# A nanobody on the helical face of a *Nisaea* ribonuclease-domain protein

Target, a ribonuclease domain-containing protein from *Nisaea* (the sequence may be one domain of it): MKRFVLMGAVAFMTFSAVSAAEARIRACSSSLPKDVREAVRDLNYCMTNNVCTGLNATVYNNSPKRLPSIGHNQSYYEGRVGEDRSGGPGKRRLVYLVQGTAKSSDAVVLERYFTANHYETFCEIQ

Starting binder, a nanobody of 114 residues: QVQLVESGGGLVQAGGSLRLSCAASGSLSNIDVMGWYRQAPGKQRELVAAILGSGNIYYADSVKGRFTLSRDNAKNTVYLQMNSLKPEDTAVYYCNVYRGGHYWGQGTQVTVSS

This is the structural model for those sequences.
């Protein structure tokens, strides 16, 4: 949070406990690479139908905290996007906020995030 | 909205082959997944094979190496080539399309006799 430094520095009694987790997550560009868009379709299907081929979809623990805290009956799940030049997992990931039991018909995907730098920063997919 | 027509089912002896086809028509934009389910009498419907939005293909363990799923995008048609058929493969096979929800064909019977 760097944009709204108030002169009124005096508001310390009403400090909103606005932590780094409440820092705004910017929207992703509408022109995401094709393989990222393909992984989005696959991870959407994975979360509700438990078919997760090629994604290595697993729980994302959000530690250190980069994304907002989860609510009741929520979890973060991640999936890889493609491979690096060595055939390894690379640095690109999708991370979904899921309500309910992930990989089941009860799951609802609430928010979708993308990182190109191995969880250091995220953008939100619209 | 999406209409699915299956063909290619029938009676075949164990070890034989069949090729199922499913032609999709109607509002076909934004189809994410196409594939096949099957349901044997008294059993729950199970996913057999699916082509995902990325082009990755899922196969159930019971059919890996024997069944091949493919798609002809120009014809909006998916094919299930079923080789080395076993009596356990006997079921009604349903074409399936996923687009925000599942759409089903009417089913085609496959019967494998010993």
């Amino acid at each position: 949070m760097k944009r709204f430094v108030l002169m009124g520095a005096v508001a310390f009694m009403t400090f909103s406990a606005v932590s780094a987790a409440e820092a705004r997550i910017r929207a992703c560009s509408s022109s995401l690479p094709k393989d990222v868009r393909e992984a989005v379709r696959d991870l959407n299907y994975c979360m509700t139908n438990n078919v997760c081929t090629g994604l290595n979809a697993t729980v994302y623990n959000n530690s250190p905290k980069r994304l907002p805290s989860i609510g009741h009956n929520q979890s973060y799940y991640e999936g890889r996007v493609g491979e690096d030049r060595s055939g390894g997992p690379g640095k690109r990931r999708l991370v979904y906020l899921v309500q309910g039991t992930a990989k089941s018909s009860d799951a609802v995907v609430l928010e979708r995030y993308f990182t190109a730098n191995h969880y250091e920063t995220f953008c939100e997919i619209q | 909205q999406v209409q699915l027509v299956e063909s290619g089912g029938g009676l075949v002896q164990a070890g034989g082959s069949l090729r199922l086809s499913c032609a999709a028509s109607g509002s076909l934009s934004n189809i994410d997944v196409m594939g096949w389910y099957r349901q044997a009498p008294g059993k729950q419907r199970e996913l057999v094979a699916a082509i995902l939005g990325s082009g990755n293909i899922y196969y159930a363990d019971s059919v890996k190496g024997r069944f091949t799923l493919s798609r002809d995008n120009a014809k909006n048609t998916v094919y299930l080539q079923m080789n080395s058929l076993k009596p356990e493969d006997t079921a009604v096979y349903y074409c399936n399309v996923y687009r925000g929800g599942h759409y089903w064909g009417q089913g085609t019977q496959v019967t494998v006799s010993s």

## The site and the starting contacts

The site combines helical residues of the target (E38, R41, D42, N44, Y45, T48 and N49) with a neighbouring loop stretch, V51, T53 and G54. It offers acids at E38 and D42, a base at R41, an aromatic ring at Y45 and several polar groups.

The nanobody meets it with all three CDRs. Binder residues are numbered sequentially along the chain, not by an antibody scheme. In CDR1, V33 rests against target Y45. In CDR2, L52 sits among target D42, Y45 and V51; the G53 backbone hydrogen-bonds to R41 and D42; S54 hydrogen-bonds to D42 through both backbone and side chain; N56 reaches the backbone of T53; and Y58 covers V51. In CDR3, Y98 lies against Y45, and H102 hydrogen-bonds to N49.

Every complex here is a computer model, and every effect on binding is a prediction from scoring such models, not a measurement.

## CDR1, CDR2 and a CDR3 tyrosine

The first mutant is D32->E + Y58->H. In the starting design, D32 in CDR1 only grazes target R41, while Y58 in CDR2 lies against V51. The double mutant is superior by the score and becomes the working design. E32 now hydrogen-bonds to target N44, and H58 keeps its contact with V51 while adding a hydrogen bond to T53. The longer acid and the polar ring probably suit these polar neighbours, but the two mutations are not separated.

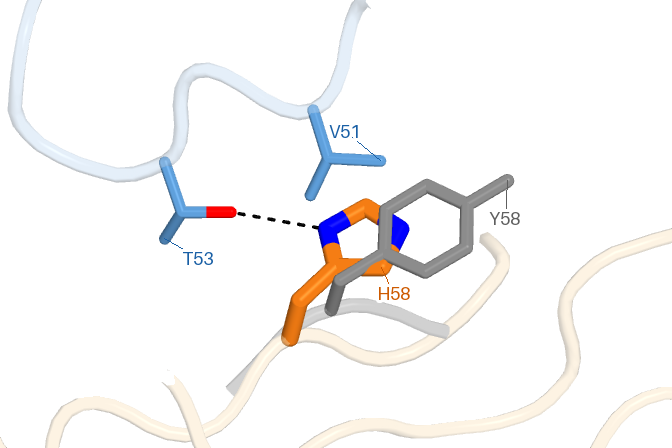
Close-up of Y58->H, with the old side chain in gray, the new one in orange and target residues V51 and T53 in blue. Each close-up shows one of several predicted models, with close polar atoms joined by dashes; the description keeps to bonds found in a majority of the models.

Next comes N56->M + Y98->V. N56 lightly touches target D42 and T53; Y98 rests on Y45 and hydrogen-bonds to T48. This mutant falls far behind in the prediction, and the working design stays. The model finds no reliable placement for it, so there are no new contacts to read. A likely factor is that valine has neither the aromatic ring nor the hydroxyl of Y98, although N56->M could contribute.

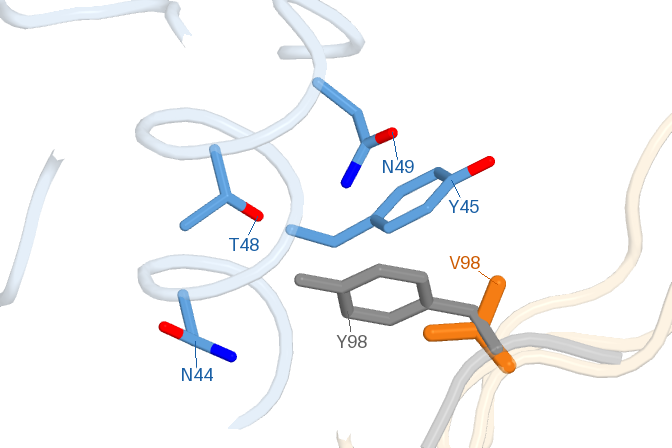
Close-up of Y98->V laid onto the earlier design's pose, with target residues N44, Y45, T48 and N49.

The mutation S54->N acts alone. S54 sits against target E38 and holds D42 by both its backbone and its side chain. Asparagine scores far below serine here, so S54 is kept. The interface is no longer modelled with confidence. Asparagine is also polar, so the likelier problem is its extra size.

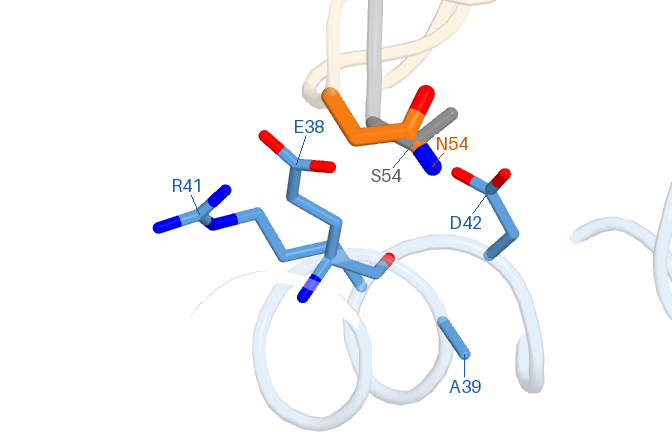
Close-up of S54->N laid onto the earlier design's pose, with target residues E38, A39, R41 and D42.

## The CDR2 loop

G53->A adds a single methyl group next to S54. Glycine has no side chain to offer, and its contact is a backbone hydrogen bond to target D42. The mutant comes out ahead in the prediction and is carried forward. A53 keeps the backbone bond and now also touches R41, a small gain in packing that may explain the result. The same model loses the E32 bond to N44 and the H58 bond to T53, so neither seems essential to the predicted gain.

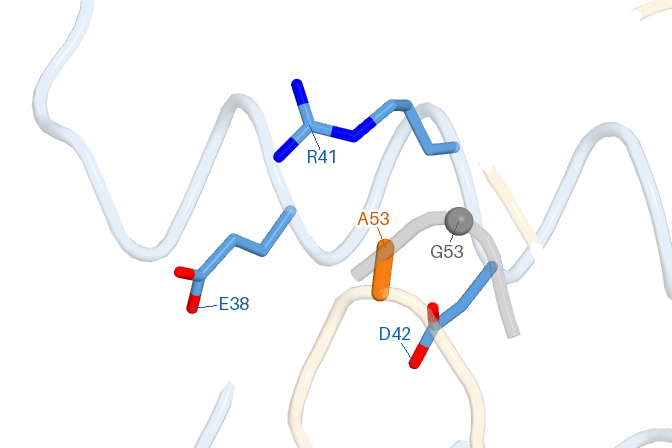
Close-up of G53->A, with target residues E38, R41 and D42.

In N56->A, the asparagine side chain, which hydrogen-bonds to the backbone of target T53 and rests against that residue, is cut back to a methyl group. The mutation is predicted to be harmless: it scores about level with the working design, which is left unchanged. A56 still touches T53 but cannot make the side-chain bond, which suggests that this bond adds little to the predicted binding.

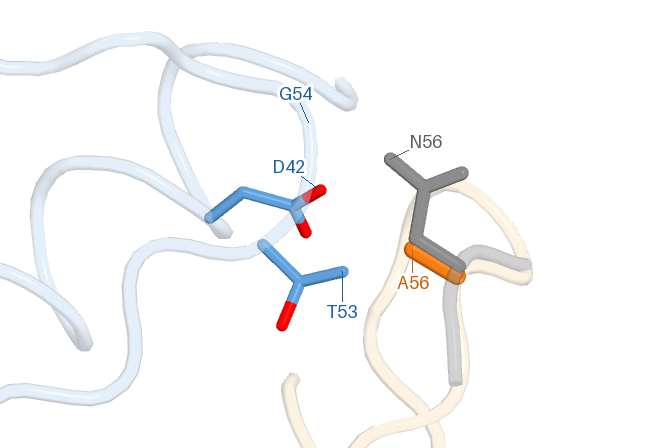
Close-up of N56->A, with target residues D42, T53 and G54.

L52->V + S54->K + I57->V changes three CDR2 positions. L52 fills the space between target D42, Y45 and V51, S54 makes its paired hydrogen bonds to D42, and I57 just reaches T53. The triple mutant is inferior by a wide margin and is dropped. Its pose is unreliable, and the mutations cannot be told apart. Lysine might be expected to like the nearby acids, but any such attraction does not rescue the mutant; its bulk at position 54 is one plausible cost.

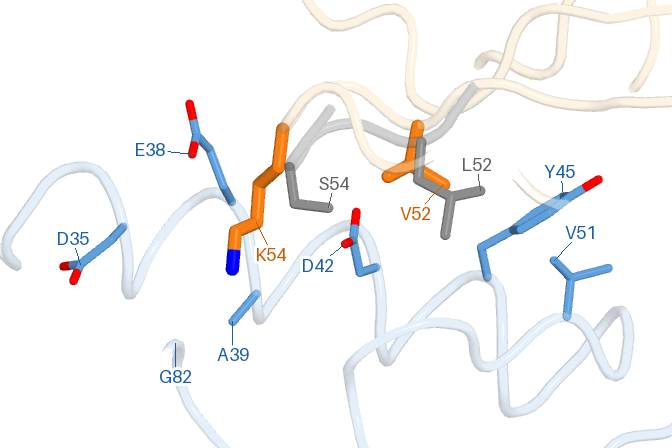
Close-up of L52->V and S54->K laid onto the earlier design's pose, with target residues including E38, D42, Y45 and V51.

## The CDR3 tyrosine against the helix

Y98->K tests the CDR3 tyrosine alone. In the working design Y98 lies against target Y45 and N49 and hydrogen-bonds to T48 and N49. Lysine is predicted to be very harmful, and Y98 remains. No dependable interface is modelled. Lysine can still form hydrogen bonds, so the missing aromatic ring is the simplest explanation.

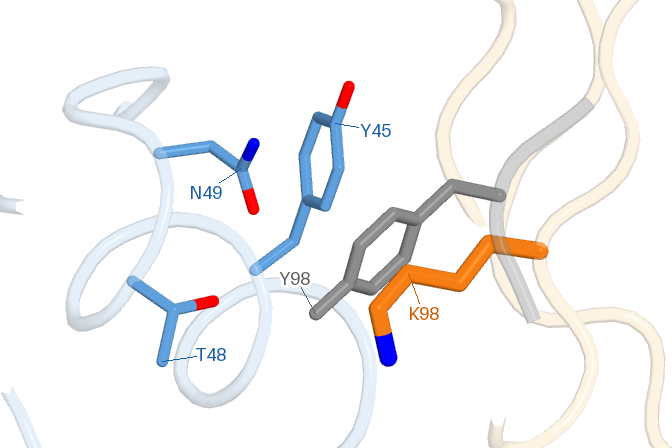
Close-up of Y98->K, with target residues Y45, T48 and N49.

The same lysine returns in A53->M + Y98->K. A53 touches target R41 and bonds to D42 through its backbone, while Y98 has the contacts just described. This mutant, too, scores far below the working design and is set aside. Again the model does not commit to a placement. Y98->K is enough to account for the loss, so the methionine cannot be judged.

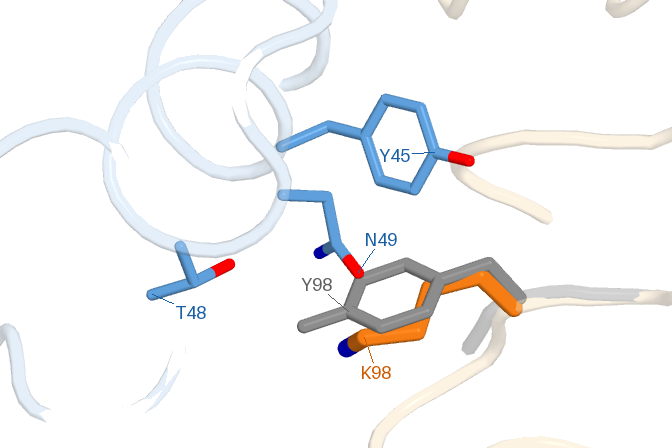
Close-up of Y98->K laid onto the earlier design's pose, with target residues Y45, T48 and N49.

## The CDR1 loop and the T53 side

N30->G + N56->A pairs a CDR1 residue that has no steady contact with the target and the CDR2 asparagine that bonds to the backbone of T53. The prediction puts this mutant level with the working design, which is not replaced. G30 still makes no steady contact, and A56 keeps only its touch on T53. That fits the earlier result for N56->A.

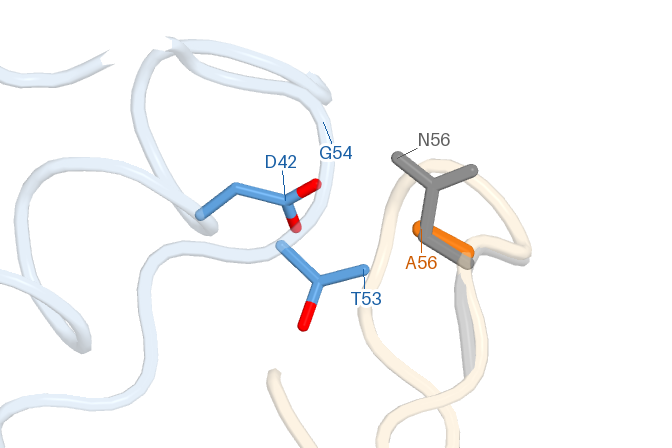
Close-up of N56->A, with target residues D42, T53 and G54.

N30->G + I31->V + M34->R stays within CDR1, where none of the three original residues steadily touches the target. There is no meaningful change by the score, and the working design carries on. V31 brushes target R41, R34 makes no steady contact, and A53 gains a touch on E38. Since these residues sit largely off the interface, a neutral result is unsurprising.

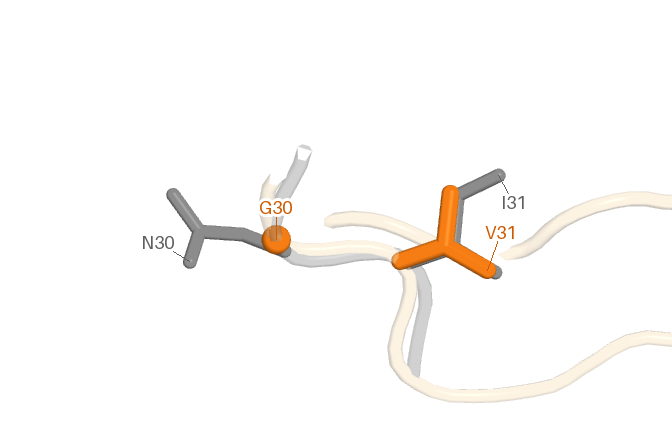
Close-up of N30->G and I31->V, with no target residue near enough to be drawn.

I57->R + Y98->R puts an arginine in CDR2, where I57 barely meets target T53, and another in CDR3, where Y98 contacts Y45, T48 and N49. The mutant comes out far behind in the prediction and is discarded. Its modelled interface cannot be trusted in detail. Arginine, like lysine, lacks the tyrosine's aromatic ring, which probably matters, though I57->R may add to the harm.

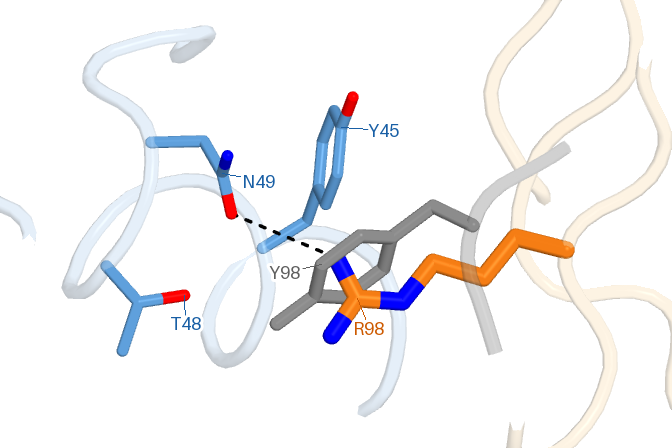
Close-up of Y98->R, with target residues Y45, T48 and N49.

N30->G now appears by itself, at a position without steady target contact. It is predicted to be harmless, neither better nor worse than the working design, which stands. G30 also makes no steady contact, consistent with a residue outside the interface.

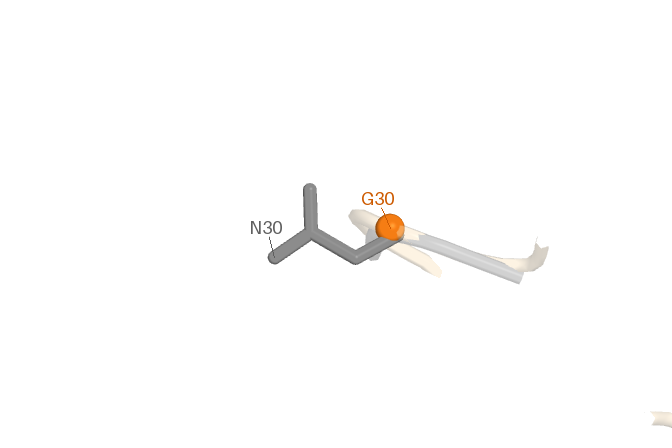
Close-up of N30->G, with no target residue near enough to be drawn.

N30->G + N56->Y + I57->T keeps that glycine and changes two neighbours in CDR2: N56, bonded to the backbone of target T53, and I57, which makes slight contact with the same residue. The score places this mutant far below the working design, so it is not adopted. Yet Y56 rests on both T53 and G54, and T57 still grazes T53. The contacts do not explain the drop.

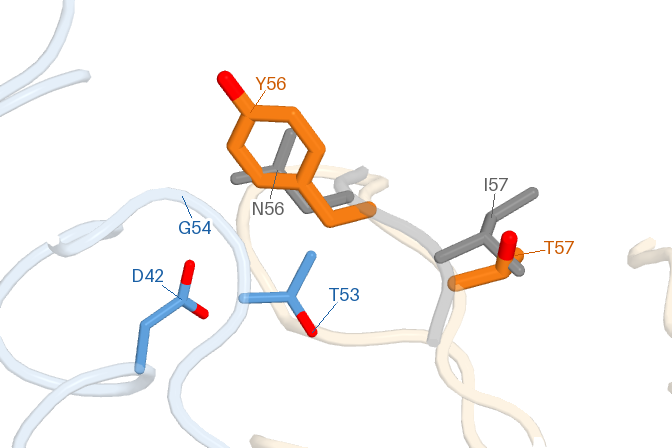
Close-up of N56->Y and I57->T, with target residues D42, T53 and G54.

## Leucine in CDR2, tyrosine in CDR3

L52->Q + Y98->H alters two residues that both touch target Y45; L52 also meets D42 and V51, and Y98 also bonds to T48 and N49. The pair is predicted to be strongly harmful, and both original residues stay. No firm pose emerges. Histidine is aromatic but smaller than tyrosine, and glutamine is more polar than leucine; either change could weaken the packing.

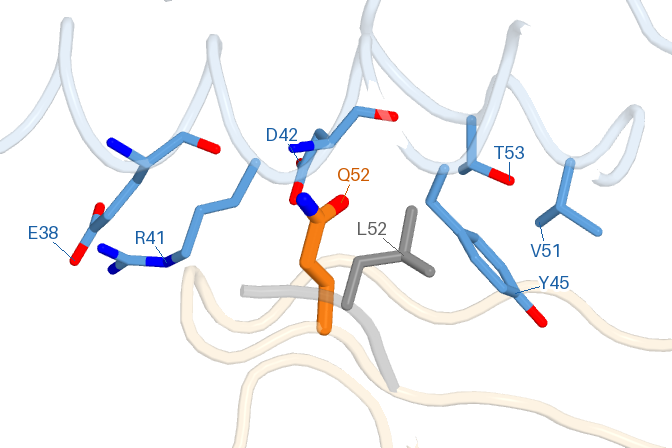
Close-up of L52->Q laid onto the earlier design's pose, with target residues including D42, Y45 and V51.

L52->R + N56->L + Y98->E replaces the same two residues along with N56, which contacts target T53. By the score this mutant is greatly inferior, and the working design holds. The model gives no trustworthy contacts. Charged groups now stand in for a greasy side chain and an aromatic one, a probable mismatch, but the three effects cannot be divided.

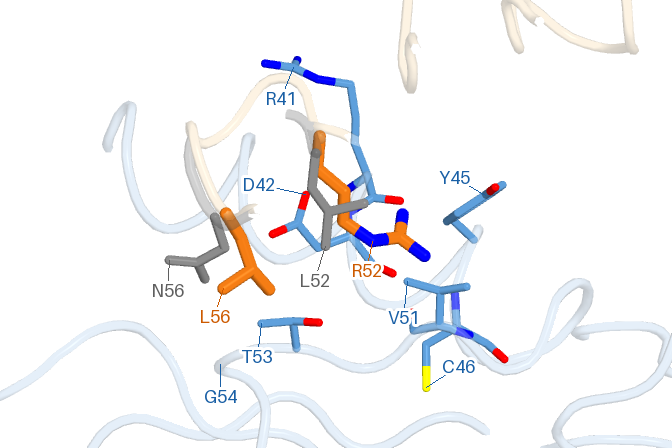
Close-up of L52->R and N56->L laid onto the earlier design's pose, with target residues including D42, Y45, V51 and T53.

L52->Q + S54->G + Y98->A touches three contact residues at once: L52 against target D42, Y45 and V51; S54 bonded to D42; and Y98 set on Y45 and N49. The triple mutant scores far below the working design and goes no further. Its placement is uncertain. Alanine removes the ring of Y98 and glycine removes the hydroxyl of S54, so lost contacts are a reasonable inference, without a single culprit.

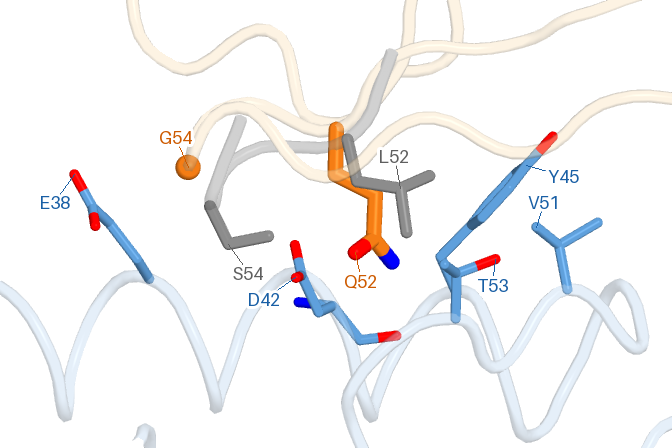
Close-up of L52->Q and S54->G laid onto the earlier design's pose, with target residues including E38, D42, Y45 and V51.

## CDR2 and its CDR1 neighbour

A53->Q + I57->H enlarges A53, which touches target R41 and bonds to D42 through its backbone, and changes I57, at the margin of T53. It is predicted to be severely harmful, and A53 and I57 are retained. The model offers no secure interface. The bulk of glutamine beside the helix may be the trouble, but I57->H is not ruled out.

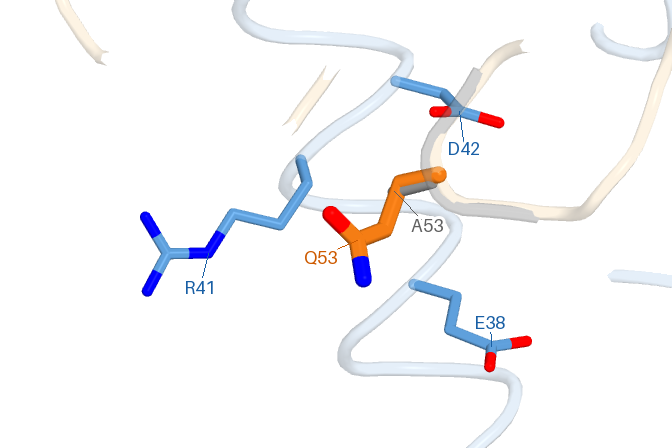
Close-up of A53->Q, with target residues E38, R41 and D42.

V33->A + N56->Y + I57->T trims the CDR1 valine that rests against target Y45 and again brings tyrosine and threonine to the T53 side, where N56 bonds to the backbone and I57 makes marginal contact. This mutant is superior by the score and becomes the working design. A33 still touches Y45, Y56 covers T53 and G54, and T57 remains marginal. Elsewhere, the I31 backbone bonds to R41, and E32 bonds to N44. The smaller alanine may let CDR1 settle closer, but no mutant isolates it.

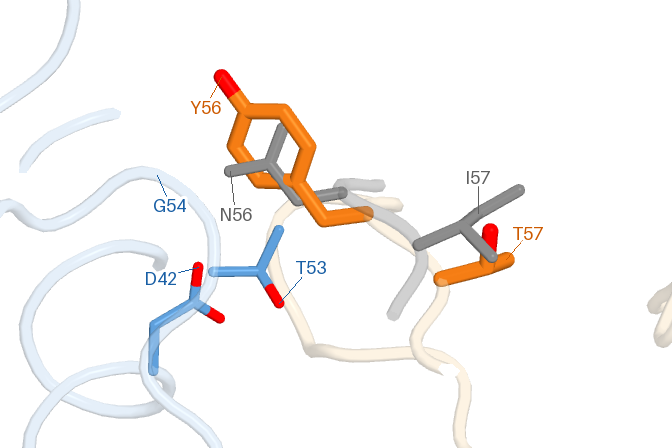
Close-up of N56->Y and I57->T, with target residues D42, T53 and G54.

## The assembled interface

That mutant is the best design of the run, and it is predicted to be far better than the start. It differs from the starting nanobody by D32->E, V33->A, G53->A, N56->Y, I57->T and Y58->H.

Final design: QVQLVESGGGLVQAGGSLRLSCAASGSLSNIEAMGWYRQAPGKQRELVAAILASGYTHYADSVKGRFTLSRDNAKNTVYLQMNSLKPEDTAVYYCNVYRGGHYWGQGTQVTVSS

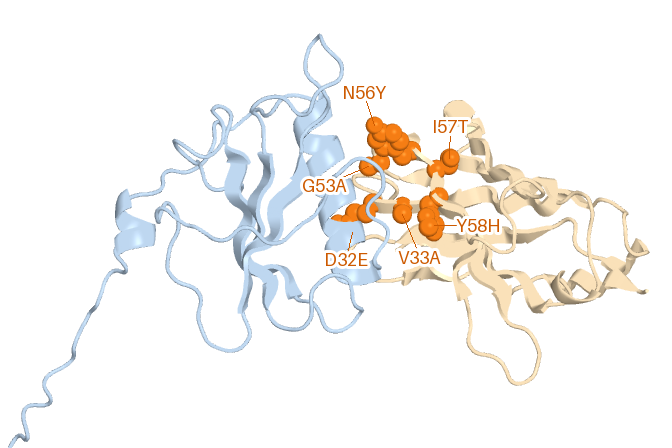
The whole final complex, with the target in pale blue, the binder in pale orange and the side chains that differ from the start as orange spheres.

## What this site wants from a binder

The predictions favor a large aromatic residue with a hydroxyl at binder position 98, facing target Y45, T48 and N49. Lysine alone is strongly unfavorable there, and every mutant carrying valine, arginine, histidine, glutamate or alanine also fares far worse, though always with other mutations present.

At position 54 they favor a small side chain with a hydroxyl beside target D42. Asparagine alone is harmful; lysine and glycine appear only in poor combinations. Position 53 favors alanine over glycine, next to R41. Methionine and glutamine there belong to mutants that fail, but neither is tested alone.

Leucine at position 52 looks well suited to the pocket formed by D42, Y45 and V51. Valine, glutamine and arginine all occur in failing mutants, but always in company, so this preference is likely rather than shown.

In CDR1, glutamate at 32 can bond to N44 and sits near the positive charge of R41, while alanine at 33 is enough to touch Y45. Both arrive in improved combinations, as does histidine at 58 against V51, so their separate value is unknown. Position 30 tolerates glycine.

Position 56 tolerates alanine. Tyrosine there, paired with threonine at 57, belongs to one much worse mutant and to the best one, so its value seems to depend on its surroundings. The safest reading is to keep Y98 and S54, to be wary of bulk at 53 and of polar or charged replacements at 52, and to look for variation at the edges of CDR1 and CDR2.